# Reading a nanobody interface, variant by variant

The target is a GFA family protein from Streptomyces: MTSPTPAVTTPLSGACQCGKIQFTVAGEPDYPHTCSCRDCQRLSGAPMMSWASFPLDGLAWSGGEPSWHYTWPDSKRGFCPNCGSQVCVLDDGATTIALTLSALGNPPELVPVNQSFRENAVPWLPQVPDTRDRLHS

The starting binder is a nanobody (VHH): EVQLVESGGGLVQPGGSLRLSCAASGFTLSIYAISWVRQAPGKGLEWIGRIYEDGEIEYNPSLKSLVTISRDNSKNTLYLQMNSLRAEDTATYYCARAKSPHGEKYYWGQGTTVTVSS

Folding the sequences together gives this model.
């Protein structure tokens, strides 16, 4: 169980840095969090990325669609080939999609409740505390 | 079906060595990042290390001098070599594969128990 997400007016809008990828997403956001895994660090060039998940059927691309890079055979990262922005991650067969909070404009209501892959975090940056009220798995 | 089965645990004297095995089935082990994790009685999970698909290995810095991770792709098996064992190394040892490279959900084995005692 994740902490309650604050009420968020949907649909939300998002975009890459250059604006060539644009989208809207409807439905209840879930699990705003940061991730310090090796892939997130290497693909972004930052010590972490930030995410929230949305129902896939609520997503509509209103500009160009992302290009895809498979990090594992069944999981792919969506990015803008013009500006390099990381936008999303999608697992084959999933009913949800994770979107970067940055592409959504960092809505203040979507506050990270955990940091995944803490063991990979750089030692010089404070970690995001786990503020969920149950053990996740 | 993805499965992970740990073996090689048992009773060992302080200062001894032990090699644990993790046999994978339902997936090719060398395509994914796989971790070793342990849980001492009454304690939380402690990450030991991870081997990535490209062969890079990361270790918990506090355990790096005591453990070595390796794999044998022909047997689809991961290994944890432990040396200079101490009483505090008594734990159940698990191998785990993330279900997604960015998520927190994992396939877990059932674990193998190591007891360090005279």
């Amino acid at each position: 169980m994740t902490s309650p997400t604050p009420a968020v007016t949907t649909p939300l809008s998002g975009a890459c840095q250059c604006g060539k990828i644009q989208f809207t997403v409807a439905g209840e956001p879930d699990y705003p969090h940061t991730c310090s895994c090796r892939d997130c660090q290497r693909l972004s060039g930052a010590p972490m990325m930030s995410w929230a998940s949305f129902p896939l059927d609520g997503l509509a691309w209103s500009g160009g669609e992302p290009s895809w890079h498979y990090t594992w055979p069944d999981s792919k990262r969506g990015f803008c080939p013009n500006c390099g922005s990381q936008v999303c991650v999608l697992d084959d067969g999933a009913t949800t999609i994770a979107l970067t909070l940055s592409a959504l404009g960092n809505p203040p209501e979507l506050v990270p409740v955990n940091q995944s892959f803490r063991e990979n975090a750089v030692p010089w940056l404070p970690q995001v505390p786990d503020t969920r009220d149950r053990l996740h798995s | 079906e993805v499965q992970l089965v740990e073996s090689g645990g048992g009773l060992v004297q302080p200062g001894g060595s032990l090699r644990l095995s993790c046999a994978a089935s339902g997936f090719t082990l060398s395509i994914y990042a796989i971790s070793w994790v342990r849980q001492a009685p009454g304690k939380g999970l402690e990450w030991i290390g991870r081997i990535y698909e490209d062969g890079e290995i990361e270790y918990n810095p506090s355990l790096k001098s005591l453990v070595t991770i390796s794999r044998d792709n022909s047997k689809n098996t991961l290994y944890l070599q432990m040396n200079s064992l101490r009483a505090e190394d008594t734990a159940t040892y698990y191998c785990a594969r993330a279900k997604s490279p960015h998520g927190e959900k994992y396939y877990w084995g059932q674990g193998t128990t190591v007891t360090v005692s005279s």

Residues are numbered sequentially along each chain, not by an antibody scheme. All structures and binding effects here come from computation rather than experiment.

The binder's CDR2 loop meets a polar, helical part of the target: Arg38, Arg42, Glu119 and Asn120. CDR1 and CDR3 gather around target Trp72, and CDR3 also reaches target Val89 and Ser116. Every mutation is made in the binder, on the current lead, meaning the best design so far.

## Tyr52→Glu, Glu56→Asp, Ala98→Arg

In CDR2, Tyr52 rests against target Arg38 and hydrogen-bonds to Asn120, while Glu56 forms salt bridges with target Arg38 and Arg42. Ala98, in CDR3, touches target Trp72.

Grafting these mutations onto the starting design loosens its predicted grip. The variant cannot be placed reliably, so the responsible change is unclear.

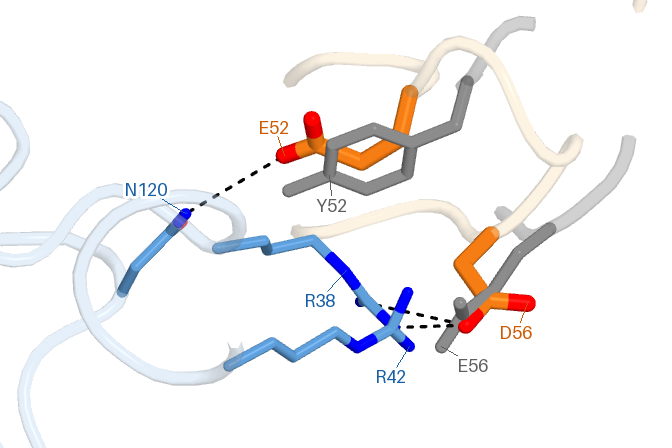
Tyr52→Glu and Glu56→Asp near target Arg38, Arg42 and Asn120, with old side chains gray, new ones orange and target residues blue. Dashes in these pictures mark polar contacts in a single prediction; the discussion ignores those that don't recur across predictions.

## Glu53→Tyr, Ala98→Val, Lys105→His

Glu53, in CDR2, grazes target Arg38, Thr71 and Trp72. Ala98 meets that same tryptophan, and CDR3's Lys105 has no lasting partner.

This variant is expected to bind less avidly than the current lead. Its pose is uncertain, leaving crowding around target Trp72 as only a guess.

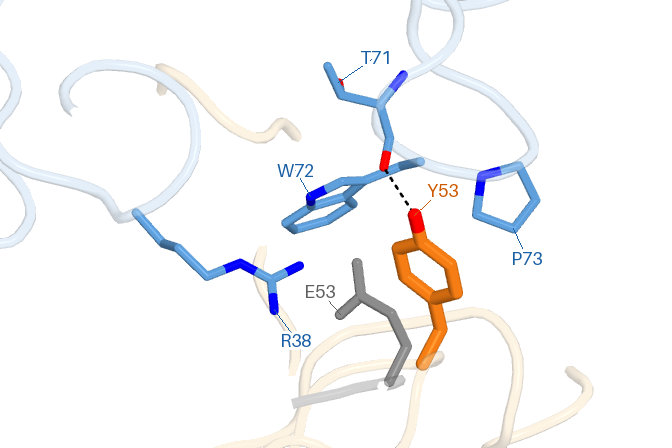
Glu53→Tyr beside target Arg38, Thr71, Trp72 and Pro73.

## Tyr52→Glu, Pro101→His, Lys105→Glu

Tyr52 contacts target Arg38 and Asn120, and CDR3's Pro101 lies against target Trp72 and Ser75. The mutation at Lys105 reverses a charge outside the steady interface.

In the model, the combination seems strongly unfavorable to binding. No dependable pose emerges, though losing proline's rigidity could unsettle CDR3.

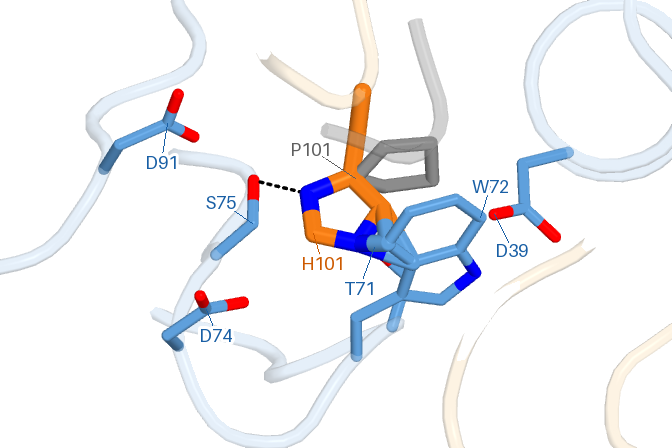
Pro101→His among target Asp39, Trp72, Ser75 and Asp91.

## Asp54→Trp, Glu104→Gln, Lys105→Tyr

Asp54, in CDR2, pairs with target Arg38. CDR3's Glu104 pairs with target Arg132, hydrogen-bonds to Tyr31 and Asn114, and touches Ser116. Binder Lys105 remains unengaged.

The prediction classes this mutant as sharply affinity-reducing. Its contacts are unresolved, but removing salt-bridging acids is a plausible cost.

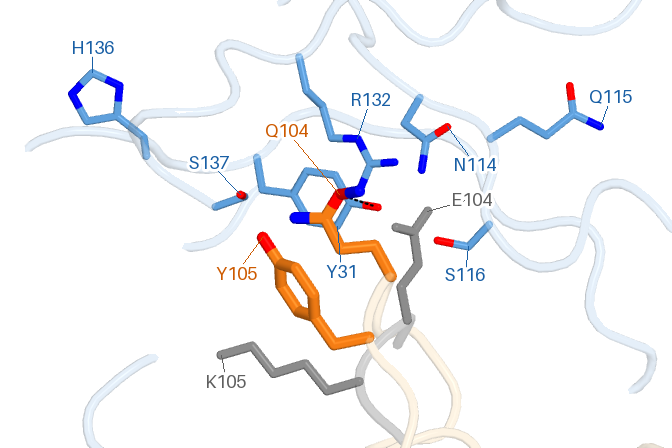
Glu104→Gln and Lys105→Tyr near target Tyr31, Asn114, Ser116 and Arg132.

## Ala33→Val, Glu56→Trp, His102→Tyr

Ala33, in CDR1, just brushes target Trp72. Glu56 bridges target Arg38 and Arg42, and CDR3's His102 leans on target Val89.

With these mutations applied, predicted binding is greatly reduced. All three add bulk and one removes a complementary charge, but without a trustworthy pose those effects cannot be separated.

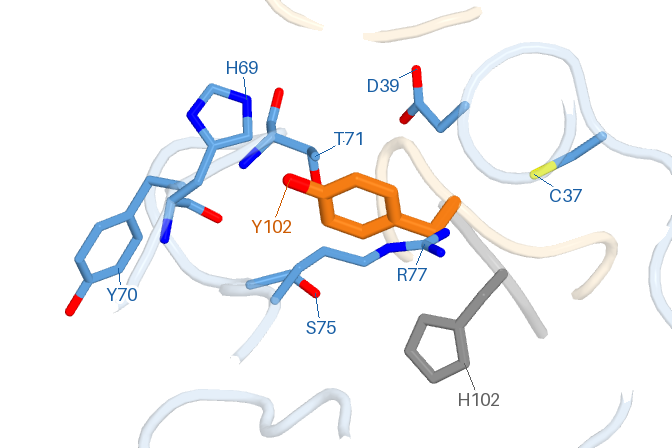
His102→Tyr, laid onto the earlier design's pose, near target Cys37, Asp39, Ser75 and Arg77.

## Tyr52→Glu

Only Tyr52 changes here, giving up the ring that lies against target Arg38 and the hydrogen bond to Asn120.

Grafting it onto the current lead greatly loosens the computed grip, and no reliable pose remains. An acid beside arginine sounds attractive, yet tyrosine's broad face and reach probably matter more. The contacts do not explain why the first variant, which also carries Glu52, suffers less.

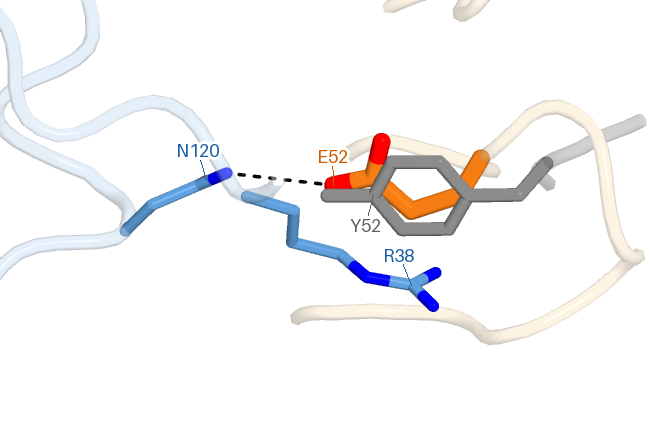
Tyr52→Glu with target Arg38 and Asn120.

## His102→Leu

The current lead is still the starting design, where His102 contacts target Val89.

The Leu102 variant is predicted to bind more avidly and becomes the current lead. Leucine nestles against target Cys35, Trp51 and Val89, with backbone hydrogen bonds to target His33 and Ser116. A nonpolar side chain probably suits this hydrophobic patch. Elsewhere, binder Glu53 gains a salt bridge to target Arg38, and binder Ala98 reaches target Phe117.

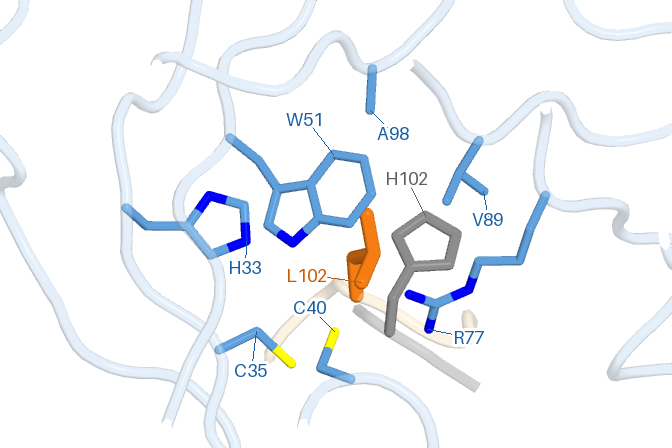
His102→Leu among target His33, Cys35, Trp51 and Val89.

## Ala98→Pro, Leu102→His, Gly103→Thr

Within CDR3, Ala98 touches target Trp72 and Phe117, Leu102 occupies the hydrophobic patch, and Gly103 skims target Ser116 and Phe117.

This set seems unfavorable to modelled binding. Pro98 keeps alanine's partners, His102 retains only target Val89, and Thr103 makes no steady contact. Losing leucine's contacts is the likeliest cost.

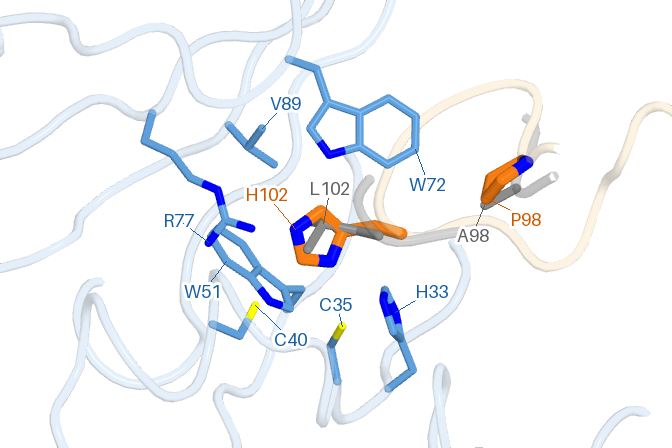
Leu102→His and Ala98→Pro near target Cys35, Trp51, Trp72 and Val89.

## Pro101→His, Leu102→His, Glu104→Pro

Pro101 sits against target Trp72 and Ser75, and Leu102 against the hydrophobic patch. Glu104 touches target Tyr31 and pairs with Arg132.

This mutant is computed to be strongly affinity-reducing. It has no convincing placement, perhaps because removing one proline and adding another reshapes CDR3.

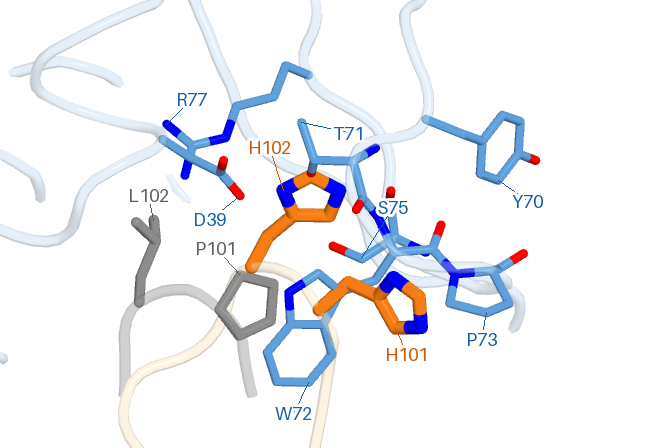
Leu102→His and Pro101→His, laid onto the earlier design's pose, near target Asp39, Trp72, Ser75 and Arg77.

## Ala33→Tyr, Ala98→Pro, Leu102→His

Ala33 has no steady partner in the current lead. Ala98 meets target Trp72 and Phe117, while Leu102 meets target Cys35, Trp51 and Val89.

With all three applied, predicted binding is enhanced, and they carry forward. Tyr33 lies against target Trp72 and Phe117, and Pro98 touches that tryptophan. His102 contacts target Val89 and hydrogen-bonds to Asp91. Binder Glu53 trades its salt bridge for a hydrogen bond to target Trp72.

Pro98 and His102 fare worse when accompanied by Thr103, which suggests that the new ring supplies the gain, although no variant isolates it.

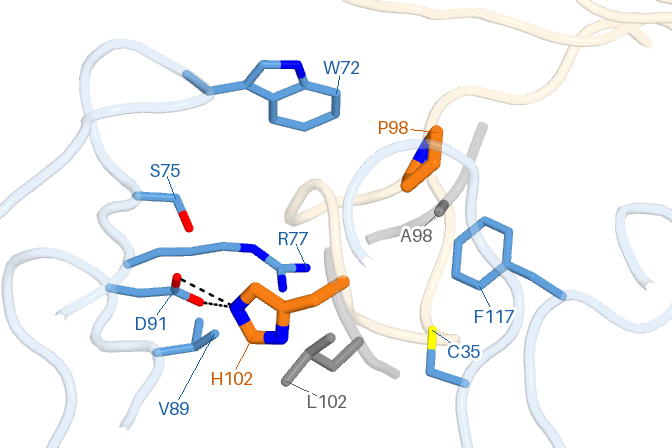
Leu102→His and Ala98→Pro with target Trp72, Val89, Asp91 and Phe117.

## Tyr33→Arg, Arg50→Glu, Lys99→Arg

Tyr33 contacts the target's aromatic pair, Trp72 and Phe117. CDR2's Arg50 touches target Phe117, pairs with Glu119 and hydrogen-bonds to Asn120. Lys99, in CDR3, grazes target Trp72.

Adding these mutations greatly weakens the predicted grip. The pose is unresolved, but Glu50 could repel target Glu119, and position 33 loses its ring.

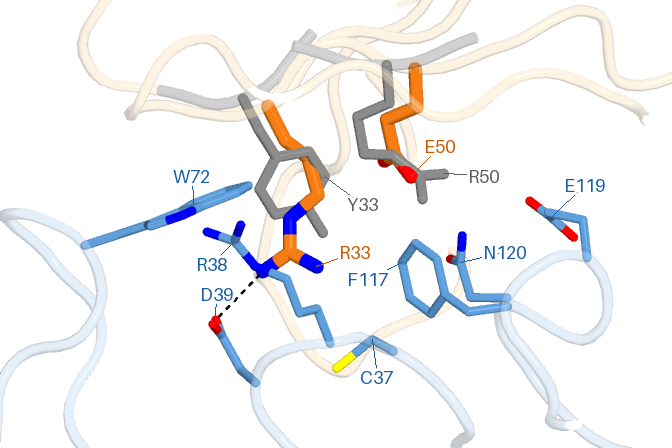
Tyr33→Arg and Arg50→Glu near target Trp72, Phe117, Glu119 and Asn120.

## Tyr33→Phe, Glu58→Tyr, Gly103→Thr

Tyr33 rests on the aromatic pair, CDR2's Glu58 hydrogen-bonds to target Asn120, and Gly103 lightly brushes target Phe117.

This variant is expected to bind more avidly and becomes the current lead. Phe33 keeps both partners, so the hydroxyl appears dispensable. Tyr58 settles against target Arg38, while Thr103 stays marginal.

Binder Ser100 gains a hydrogen bond to target Asp91. Binder Glu104 leaves target Tyr31 and Arg132 to touch Phe117 and hydrogen-bond to its backbone. Either the added packing or this rearrangement could contribute.

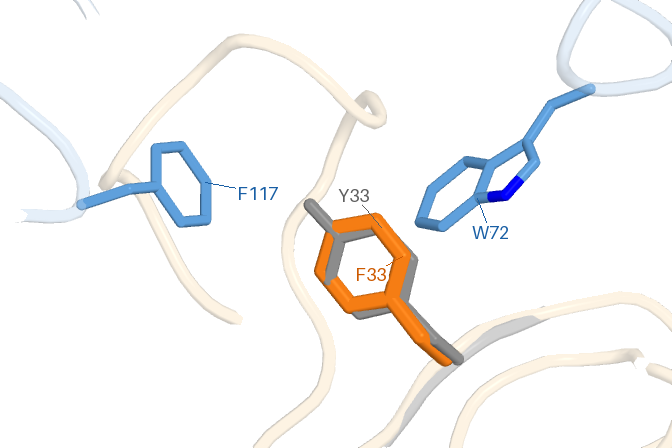
Tyr33→Phe beside target Trp72 and Phe117.

## Glu104→Pro

Glu104 now lies along target Ser116 and Phe117, bonding to the latter's backbone despite the like charge of nearby Glu119.

Proline here seems highly unfavorable to computed binding. It touches only target Tyr31. Its side chain cannot supply the hydrogen bond, and its constrained backbone may distort the loop.

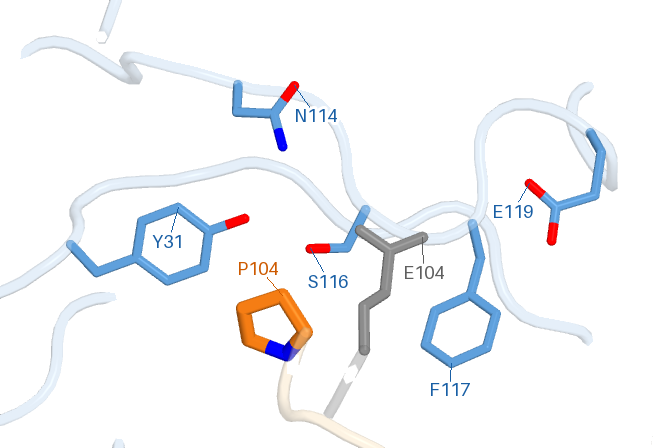
Glu104→Pro near target Tyr31, Ser116, Phe117 and Glu119.

## Tyr52→Glu, Pro101→His, Glu104→Pro

Tyr52 engages target Arg38 and Asn120; Pro101, target Trp72 and Ser75; and Glu104, target Ser116 and Phe117.

The prediction marks this mutant as strongly affinity-reducing. In a shifted pose, Glu52 pairs with target Arg38, His101 touches target Asp39 and hydrogen-bonds to Trp72, and Pro104 meets target Tyr31. Binder His102 also gains partners.

However, binder Tyr32 leaves target Pro73, Arg50 stops packing against target Glu119, and Glu56 loses target Arg42. The new contacts apparently do not repay the disruption.

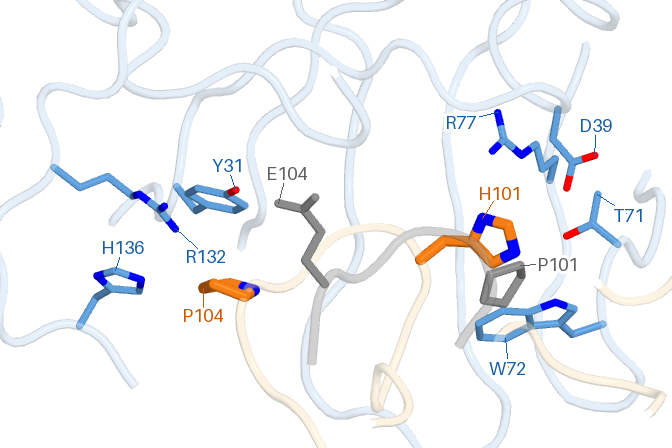
Pro101→His and Glu104→Pro with target Tyr31, Asp39, Trp72 and Arg132.

## Glu104→Asp

This mutation keeps the charge but shortens the side chain that reaches target Ser116 and Phe117.

With it applied, modelled binding is greatly reduced. Asp104 instead hydrogen-bonds to target Tyr31 and pairs with Arg132. Taken with the proline result, this suggests that the current lead depends on glutamate's reach to the target backbone.

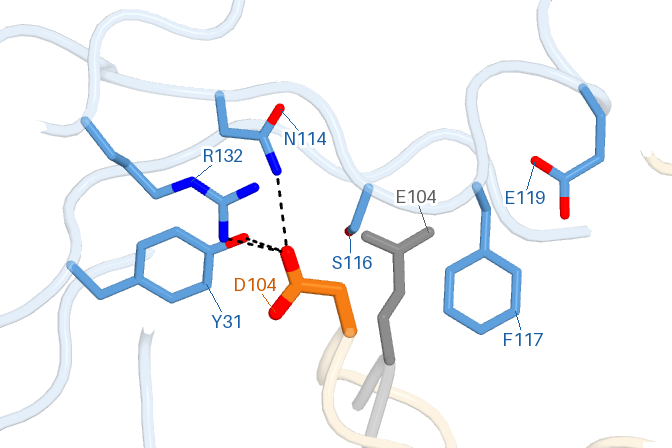
Glu104→Asp among target Tyr31, Ser116, Phe117 and Arg132.

## Pro98→Lys

Pro98, near the start of CDR3, rests against target Trp72.

Grafting in lysine greatly loosens the predicted grip. Lys98 touches target Phe117 instead. Binder Glu104 gains a hydrogen bond to target Tyr31, but Tyr58 loses target Arg38 and His102 loses target Asp91. A long, charged side chain probably fits poorly here and disturbs the wider interface.

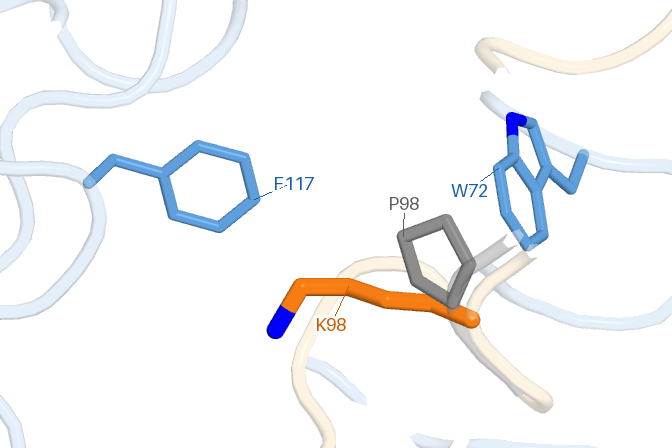
Pro98→Lys beside target Trp72 and Phe117.

## Ile31→Ser, Glu56→Asp, Ile57→Thr

Ile31, in CDR1, touches target Pro73. Glu56 bridges target Arg38 and Arg42, while its neighbor Ile57 has no lasting contact.

These mutations seem unfavorable to predicted binding. Ser31 keeps its partner and Thr57 stays unengaged, but Asp56 reaches only target Arg38. Binder Tyr32 gains a hydrogen bond to target Asp74, Glu53 approaches the like-charged target Asp39, and binder Tyr58 and Glu104 both lose packing. The shorter acid may contribute, though it is never tested alone.

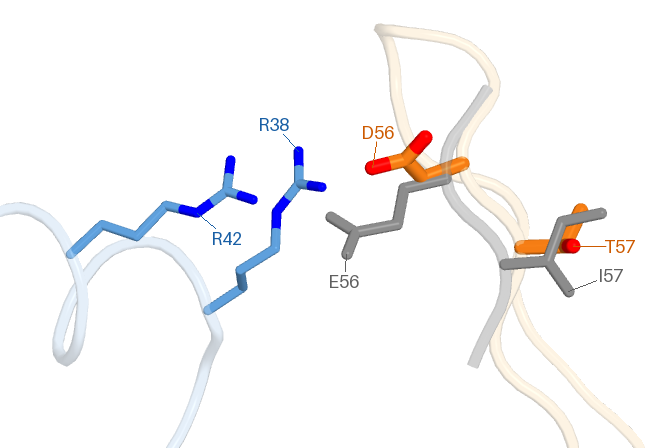
Glu56→Asp and Ile57→Thr near target Arg38 and Arg42.

## The final design and what the target wants

The best design carries Ala33→Phe, Glu58→Tyr, Ala98→Pro and Gly103→Thr, with position 102 back at histidine. It ranks far above the start in the predictions, and its interface is confidently modelled.

Its sequence is: EVQLVESGGGLVQPGGSLRLSCAASGFTLSIYFISWVRQAPGKGLEWIGRIYEDGEIYYNPSLKSLVTISRDNSKNTLYLQMNSLRAEDTATYYCARPKSPHTEKYYWGQGTTVTVSS

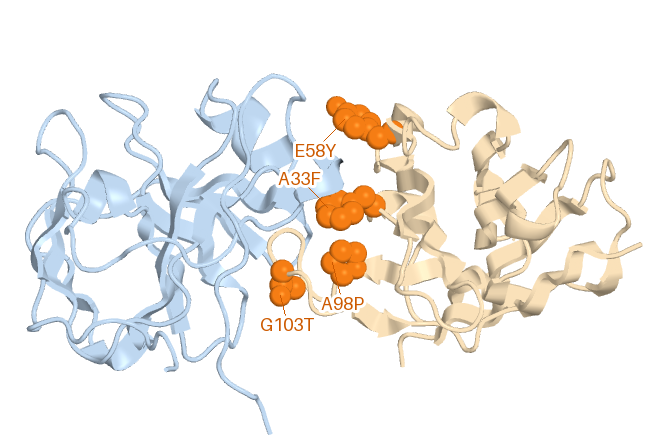
The final complex, with the target pale blue, the binder pale orange and side chains that differ from the start as orange spheres.

Around target Trp72 and Phe117, the predictions favor an aromatic ring at binder position 33, with compact prolines at 98 and 101 against the tryptophan. At target Arg38 and Arg42, they favor a mixture of rings and acids: binder Tyr52, Tyr58, Asp54 and Glu56. Binder Arg50 complements target Glu119. Several of these preferences rest on combined mutations and remain tentative.

In CDR3, the predictions favor a full-length glutamate at 104. Position 102 can use leucine against the hydrophobic patch or histidine toward target Asp91; leucine is untested in the final background. The clearest things to avoid are glutamate at 52, lysine at 98, and aspartate or proline at 104, each of which alone sharply lowers predicted binding.